Nanobody variants against a bacterial DUF309 domain-containing protein

A tryptophan stands out on a helical face of the target, a bacterial DUF309 domain-containing protein, amid glutamates, histidines and small hydrophobic side chains. The binder modelled on this face is a nanobody. Nothing here is measured in a laboratory: the structures are predicted, and each effect is judged from the computed interface.

Target sequence: MPEADPRFQQAIELFNSQQWYDAHDVFEELWHETGEPERRSLQGILQVAVAQLHLQRGNRRGATILFGEALGRLRRPGTPDLGLDLDGLCAVIQGRLELLQLDGDPESCTVPVLRNSP

Starting nanobody: EVQLVESGGGVVQPGGSLRLSCAASGFTLSSSMMYWYRQAAGIERELIASIGLFGLTDYADSVKGRFTISRDNSENTMYLQMNSLRAEDTGLYYCVKGERYRSGGRKITRETHWGQGTLVTVSS

The two are predicted to dock like this:
């Protein structure tokens, strides 16, 4: 159960402080030790962090691809939420993806955050 | 059998661009750590770019901002876009497959398969 591991909260804190590289590293450690279906949820969260890093680096194409993949993964039926509001996360990254697809500024909308499930 | 075949090397003037390709077979490219190395004559091989399983990219300082690693999973192919080329970029460029595992609580990367290399010459 990745959500029971102390590293899970550590990774969330890194993610929510926009430390995307470090958040990716800690979530990846958990991912290596986690089986399906929880593994799928971790991978989707990881891809959001990497997409944000690509945006910081000016790689709009890389970010677009990873947001799309993360959405497909996190919205797949049977994907556990790990105690997080993943629907809220998906709404935010959907907005960023739509702005990227319209050559808009994805940073003009809310930054991705991981909140506890409602 | 794992195979890595580089292409796209050639002769280019300083300030020019090249795109290297690495066609992978025998494994799914997105399931491995992938690297570009280069080697100039008389010098040790240098790791210049990497791309991870989840799309995280990293670069050596010597190429950061000028080179871009990417992959196309539908074609099982990795690329290196090289812009603003300099004489110092001359060398053999290798596509490399790696593995990632834990040892002593630290993440370790191991290069397991190497392509044949493609020659890039930056000549004024």
């Amino acid at each position: 159960m990745p959500e029971a591991d102390p590293r899970f909260q550590q990774a969330i804190e890194l993610f929510n402080s926009q430390q995307w590289y470090d958040a990716h590293d800690v979530f990846e450690e958990l991912w290596h030790e986690t089986g399906e279906p929880e593994r799928r949820s971790l991978q989707g969260i990881l891809q959001v962090a990497v997409a944000q890093l690509h945006l910081q680096r000016g790689n709009r194409r890389g970010a677009t691809i990873l947001f799309g993949e993360a959405l497909g993964r996190l919205r797949r039926p049977g994907t556990p939420d790990l105690g997080l509001d993943l629907d809220g996360l998906c709404a935010v990254i959907q907005g960023r993806l739509e702005l990227l697809q319209l050559d808009g500024d994805p940073e003009s909308c809310t930054v991705p955050v991981l909140r506890n499930s409602p | 059998e794992v195979q890595l075949v580089e292409s796209g090397g050639g002769v280019v003037q300083p300030g020019g661009s090249l795109r290297l390709s690495c066609a992978a077979s025998g494994f799914t490219l997105s399931s491995s750590m992938m690297y570009w190395y280069r080697q100039a004559a008389g010098i040790e091989r240098e790791l210049i770019a990497s791309i991870g399983l989840f799309g995280l990219t990293d670069y050596a300082d010597s190429v950061k901002g000028r080179f871009t690693i990417s992959r196309d999973n539908s074609e099982n192919t990795m690329y290196l876009q090289m812009n603003s080329l300099r004489a110092e970029d001359t060398g053999l460029y290798y596509c490399v497959k790696g593995e990632r595992y834990r040892s002593g609580g630290r993440k370790i990367t191991r290069e397991t398969h190497w392509g044949q290399g493609t020659l890039v010459t930056v000549s004024s």

Residues are numbered sequentially along each chain, not by an antibody scheme. At the start, the nanobody makes contact mainly through its second binding loop, CDR2, while CDR3 adds salt bridges. Each mutant carries one or more replacements in the binder and is compared with the reference, the best design up to that point.

1. What does changing glycine 52 to asparagine in CDR2 do? Predicted affinity increases. Glycine makes no steady contact, whereas Asn52 hydrogen-bonds to target His24, a pairing that suits a short, neutral amide. Binder Asn73 also gains a hydrogen bond to target Glu69. This mutant becomes the reference.

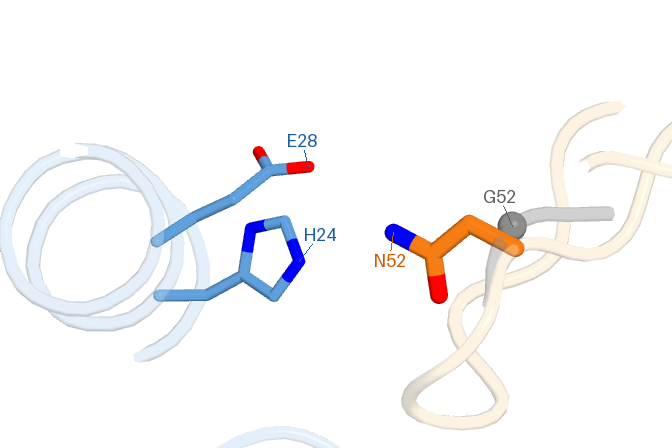
Glycine 52 to asparagine beside target His24 and Glu28, with the old side chain gray, the new one orange and target residues blue. Each close-up shows one of several predicted models, with close polar atoms joined by dashes; the text goes by what most predictions agree on, which may be fewer bonds.

2. How does asparagine 52 to serine fare? It ranks far lower, and Asn52 stays. The nanobody can no longer be placed reliably, so its new contacts are unknown. Serine may be too short to keep the bond to target His24.

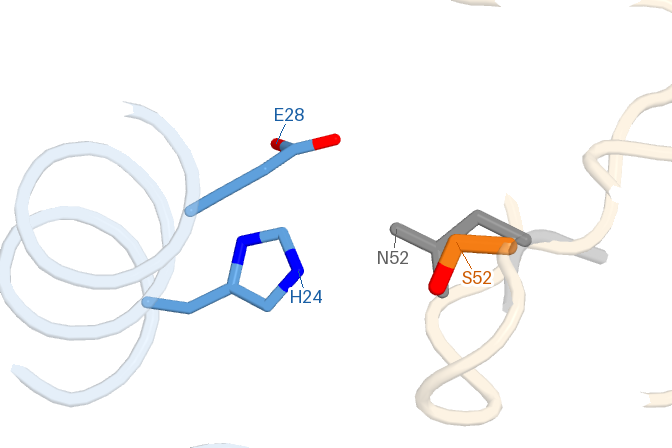
Asparagine 52 to serine, with target His24 and Glu28.

3. What about asparagine 52 to leucine? This mutant is predicted to bind much more weakly and is set aside. Its position on the target is uncertain. Leucine is close to asparagine in size but has no side-chain group to hydrogen-bond with target His24, which suggests that filling the space is not enough.

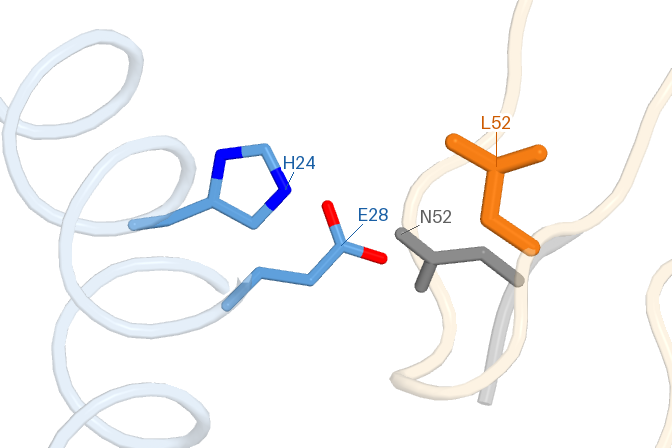
Asparagine 52 to leucine, near target His24 and Glu28.

4. What follows from phenylalanine 54 to aspartate in CDR2? Predicted affinity decreases sharply, so the reference stands. Phe54 nestles among target His24, Glu28, Trp31, Gln43 and Leu46, while the mutant yields no dependable complex. Aspartate probably gives up that packing and brings a negative charge close to Glu28.

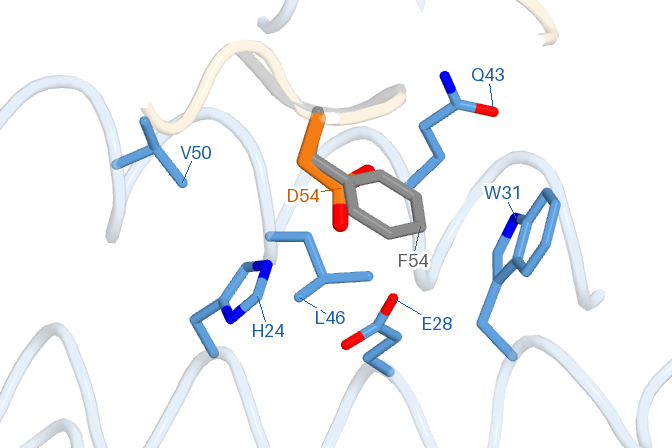
Phenylalanine 54 to aspartate, laid onto the earlier pose among target His24, Glu28, Trp31, Gln43 and Leu46.

5. What happens with phenylalanine 54 to lysine plus arginine 102 to asparagine in CDR3? The pair ranks far lower and is dropped. No trustworthy arrangement emerges. The replacements remove both the aromatic ring and an arginine that lies against target Glu29 and His32, forming a salt bridge with the former. Their effects cannot be separated.

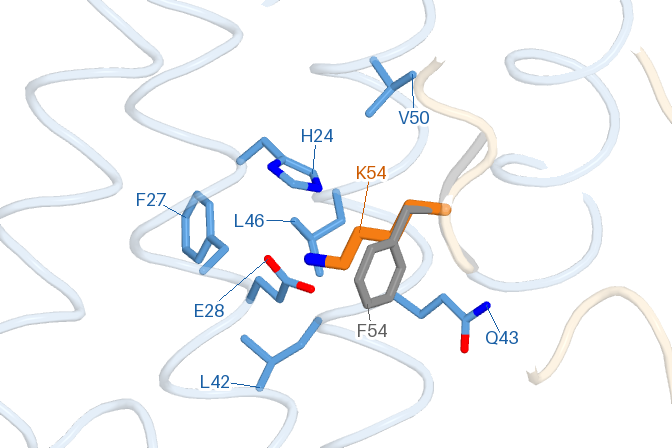
Phenylalanine 54 to lysine, laid onto the earlier pose near target His24, Phe27, Glu28, Gln43 and Leu46.

6. How does methionine 33 to tyrosine in CDR1 compare? It is predicted to be advantageous and is carried forward. Methionine has no lasting contact, but Tyr33 hydrogen-bonds to target Glu28 and His32 and rests against that histidine. The ring and hydroxyl appear to outweigh the loss of a salt bridge between binder Lys107 and target Glu28.

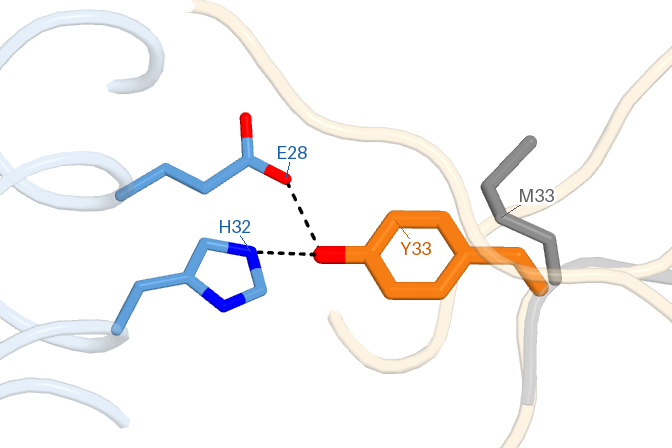
Methionine 33 to tyrosine, with target Glu28 and His32.

7. What comes of aspartate 58 to glutamate in CDR2 together with tyrosine 101 to valine in CDR3? The pair is predicted to be tolerated, ranking about level, and the reference is unchanged. Glu58 keeps the hydrogen bond to target Tyr21 but not the packing, and neither residue at 101 has a steady partner. Binder Arg102 gains a salt bridge to target Glu33 while binder Thr57 loses a hydrogen bond to target Arg57, so gains and losses may cancel.

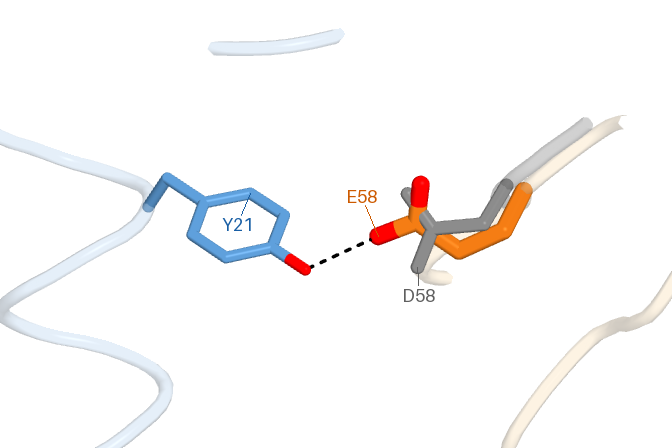
Aspartate 58 to glutamate, beside target Tyr21.

8. With Tyr33 now present, what does asparagine 52 to leucine do? Predicted affinity again decreases steeply, and asparagine is retained. As before, no reliable placement is found. The added tyrosine apparently cannot make up for losing the amide that bonds to target His24.

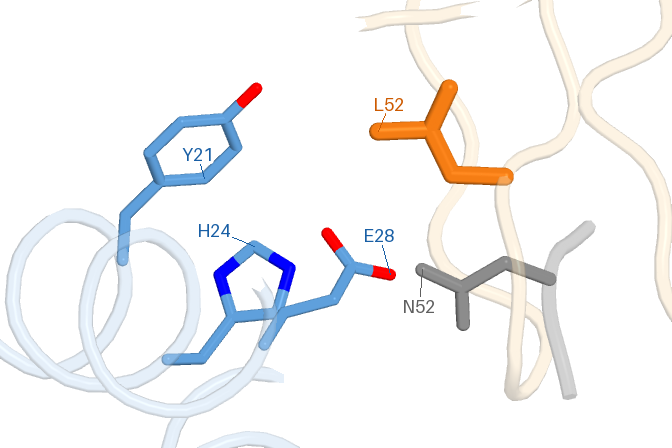
Asparagine 52 to leucine, with target Tyr21, His24 and Glu28.

9. Where does asparagine 52 to threonine rank? It ranks lower and is not kept. Thr52 only grazes target His24, where asparagine makes a hydrogen bond. Binder Lys107 regains its salt bridge to target Glu28, but that seems insufficient compensation.

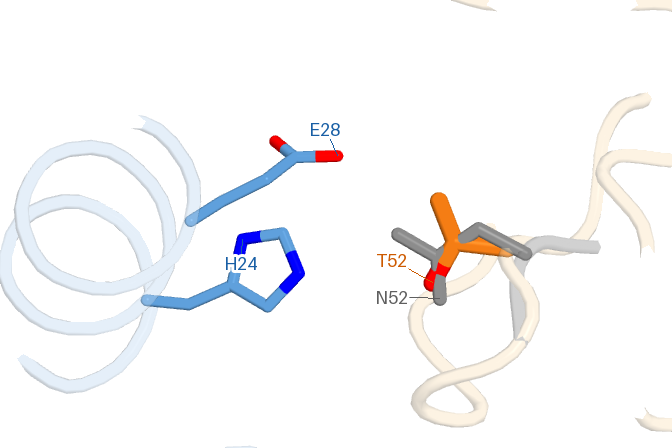
Asparagine 52 to threonine, near target His24 and Glu28.

10. What is the effect of arginine 102 to tyrosine? The mutant is predicted to bind more tightly and becomes the reference. In the preceding reference, Arg102 merely brushes target Glu29. Tyr102 lies against target Glu28, Glu29 and His32 and hydrogen-bonds to Glu28, suggesting that this acidic patch rewards being covered, even by an uncharged side chain.

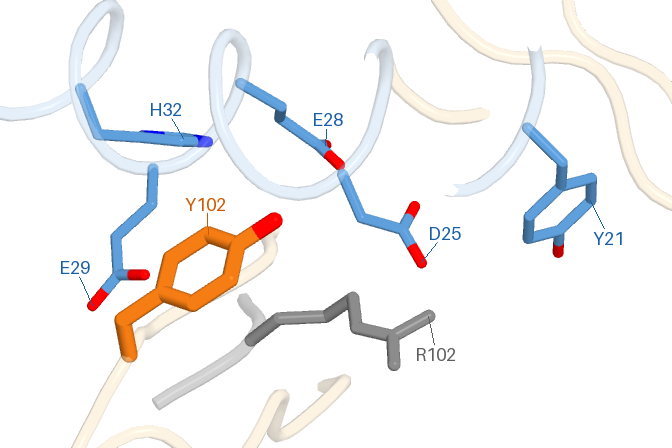
Arginine 102 to tyrosine, with target Glu28, Glu29 and His32.

11. How does the design respond to aspartate 58 to tryptophan? Predicted affinity decreases, so Asp58 remains. Aspartate both touches and hydrogen-bonds to target Tyr21, while the much larger tryptophan finds no stable contact. Binder Tyr102 also loses its packing against target Glu28, and both losses may contribute.

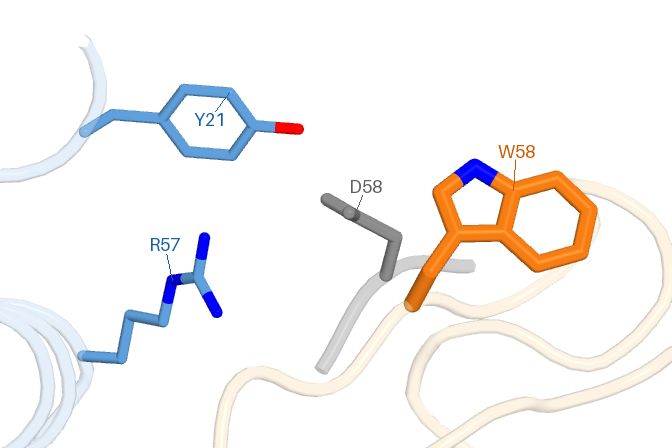
Aspartate 58 to tryptophan, with target Tyr21 and Arg57.

12. What does phenylalanine 54 to tyrosine bring? The replacement is predicted to be severely damaging and is discarded. The modelled complex is too uncertain to read contacts from. Since tyrosine adds only a hydroxyl, the pocket by target Trp31 and Leu46 may lack either room or a partner for that group.

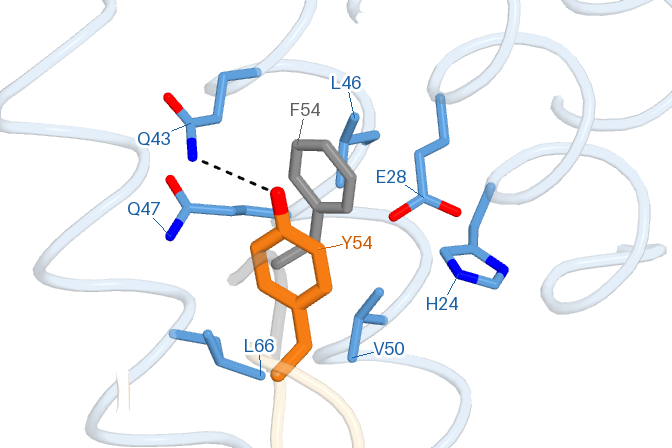
Phenylalanine 54 to tyrosine, among target His24, Gln43, Leu46, Gln47 and Val50.

13. How does glycine 55 to valine in CDR2 turn out? It ranks far lower, and glycine stays. The backbone hydrogen bond to target His54 persists and valine adds contact with target Leu66, while binder Arg100 loses a salt bridge to target Glu28. These contacts hardly explain so large a drop. A branched residue may strain a turn that glycine adopts easily.

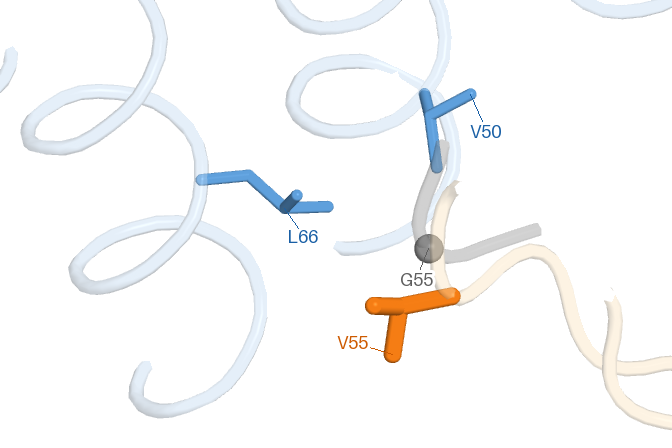
Glycine 55 to valine, near target Val50 and Leu66.

14. What results from leucine 53 to asparagine in CDR2? The mutant is predicted to bind far more weakly and is left behind. Binder Leu53 leans on target Trp31, whereas Asn53 instead makes a backbone hydrogen bond to target Gln43. Hydrophobic cover for the tryptophan ring seems worth more than that bond.

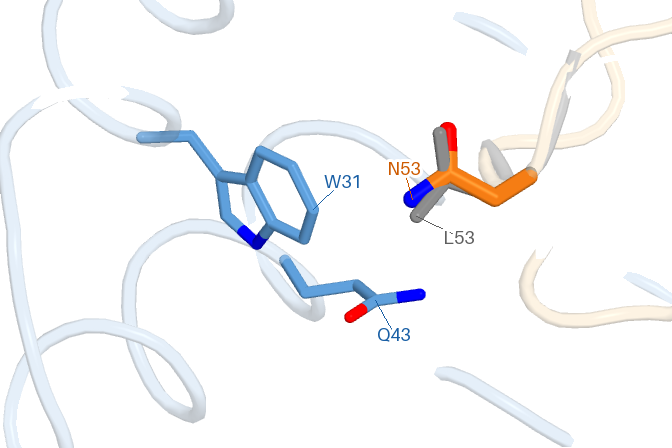
Leucine 53 to asparagine, with target Trp31 and Gln43.

15. What does asparagine 52 to glutamate do? Predicted affinity decreases greatly, and the reference holds. Glu52 lacks the bond to target His24 and sits near target Glu28, where like charges probably repel. The loop appears to shift: binder Leu56 picks up target Leu53, but binder Phe54 loses target His24 and binder Asp58 loses target Tyr21.

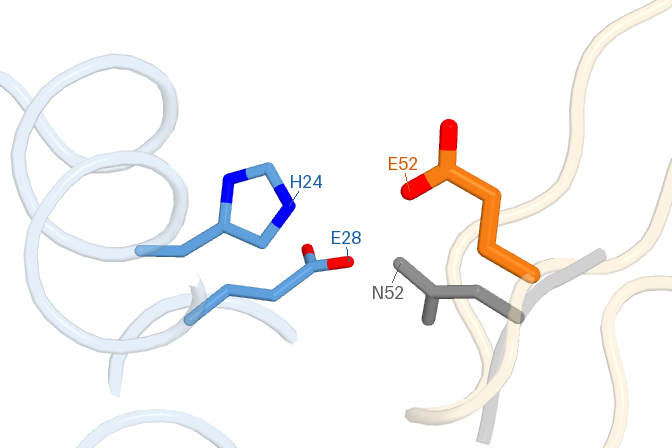
Asparagine 52 to glutamate, beside target His24 and Glu28.

16. How does phenylalanine 54 to asparagine compare? It ranks much lower and is not adopted. No clear binding geometry is predicted. Because asparagine is neutral, the result suggests that losing the ring's fit against target Trp31 and its neighbours is costly even without an added charge.

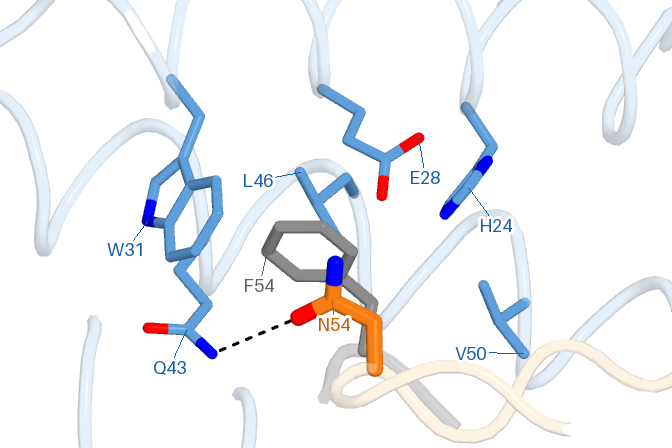
Phenylalanine 54 to asparagine, among target His24, Glu28, Trp31, Gln43 and Leu46.

17. What happens when tyrosine 102 to arginine joins lysine 107 to leucine in CDR3? Predicted affinity increases, and both are carried forward. Position 107 trades a salt bridge with target Asp25 for packing against target Glu28, Glu29 and His32, the patch Tyr102 vacates. Arg102 now lies against target Glu33 and forms a salt bridge with it, despite the nearby positive charge of target Arg7. The two seem to divide the work, and this gain belongs to the pair.

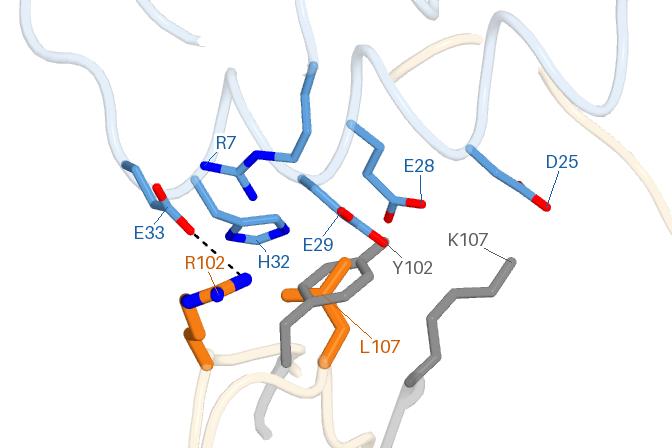
Tyrosine 102 to arginine and lysine 107 to leucine, with target Arg7, Asp25, Glu28, Glu29, His32 and Glu33.

18. What about phenylalanine 54 to isoleucine with leucine 107 to tyrosine? The combination is predicted to be highly damaging and is dropped. Both original residues pack against the target, and the mutant has no dependable placement. The other results at 54 make isoleucine a plausible cause, but neither replacement is tested alone.

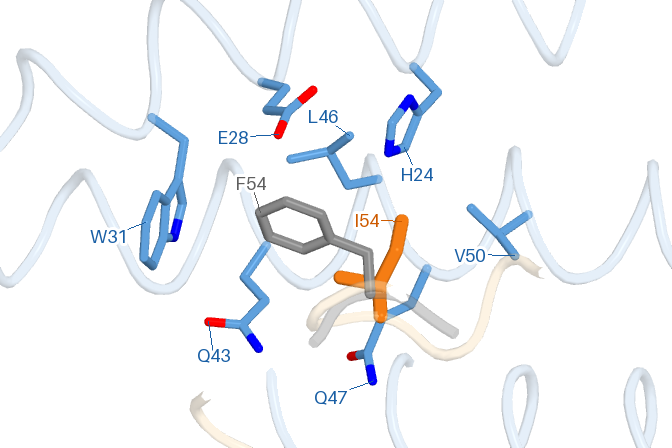
Phenylalanine 54 to isoleucine, laid onto the earlier pose among target His24, Glu28, Trp31, Gln43 and Leu46.

The best design overall is mutant 17, which ranks far higher than the start and has a confidently predicted interface. It differs from the start by methionine 33 to tyrosine, glycine 52 to asparagine and lysine 107 to leucine.

Final nanobody: EVQLVESGGGVVQPGGSLRLSCAASGFTLSSSYMYWYRQAAGIERELIASINLFGLTDYADSVKGRFTISRDNSENTMYLQMNSLRAEDTGLYYCVKGERYRSGGRLITRETHWGQGTLVTVSS

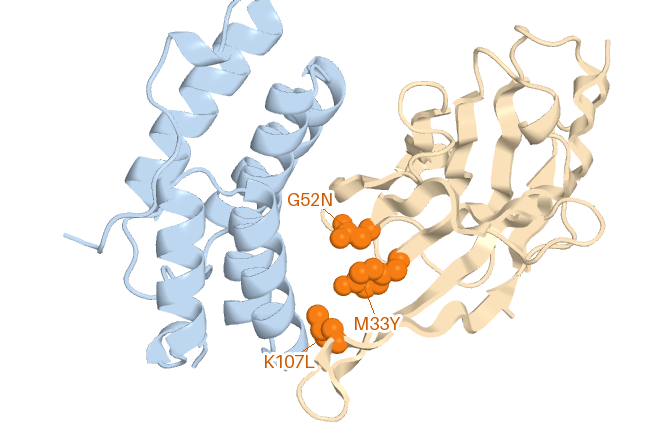
The whole final complex, with the target pale blue, the binder pale orange and side chains that differ from the start as orange spheres.

Against this target, the predictions favor an interface centred on CDR2. Binder Phe54 fills the pocket beside target Trp31, and hydrophobic binder Leu53 covers that tryptophan. Around them, the preferred binder residues are asparagine at 52 to bond with target His24, glycine at 55, and an acidic side chain at 58 for target Tyr21. Binder Leu56 and Thr57 also make contact, though neither is varied.

Along the target's acidic stretch, the predictions favor a mix of packing and polar contacts. Binder Tyr33 bonds to target Glu28 and His32, binder Leu107 covers the same patch, and binder Arg100 and Arg102 pair with target Glu28 and Glu33 respectively. They disfavor every tested substitute for Phe54, even tyrosine, along with serine, threonine, leucine or glutamate at 52, a polar asparagine at 53, a branched valine at 55 and a bulky tryptophan at 58.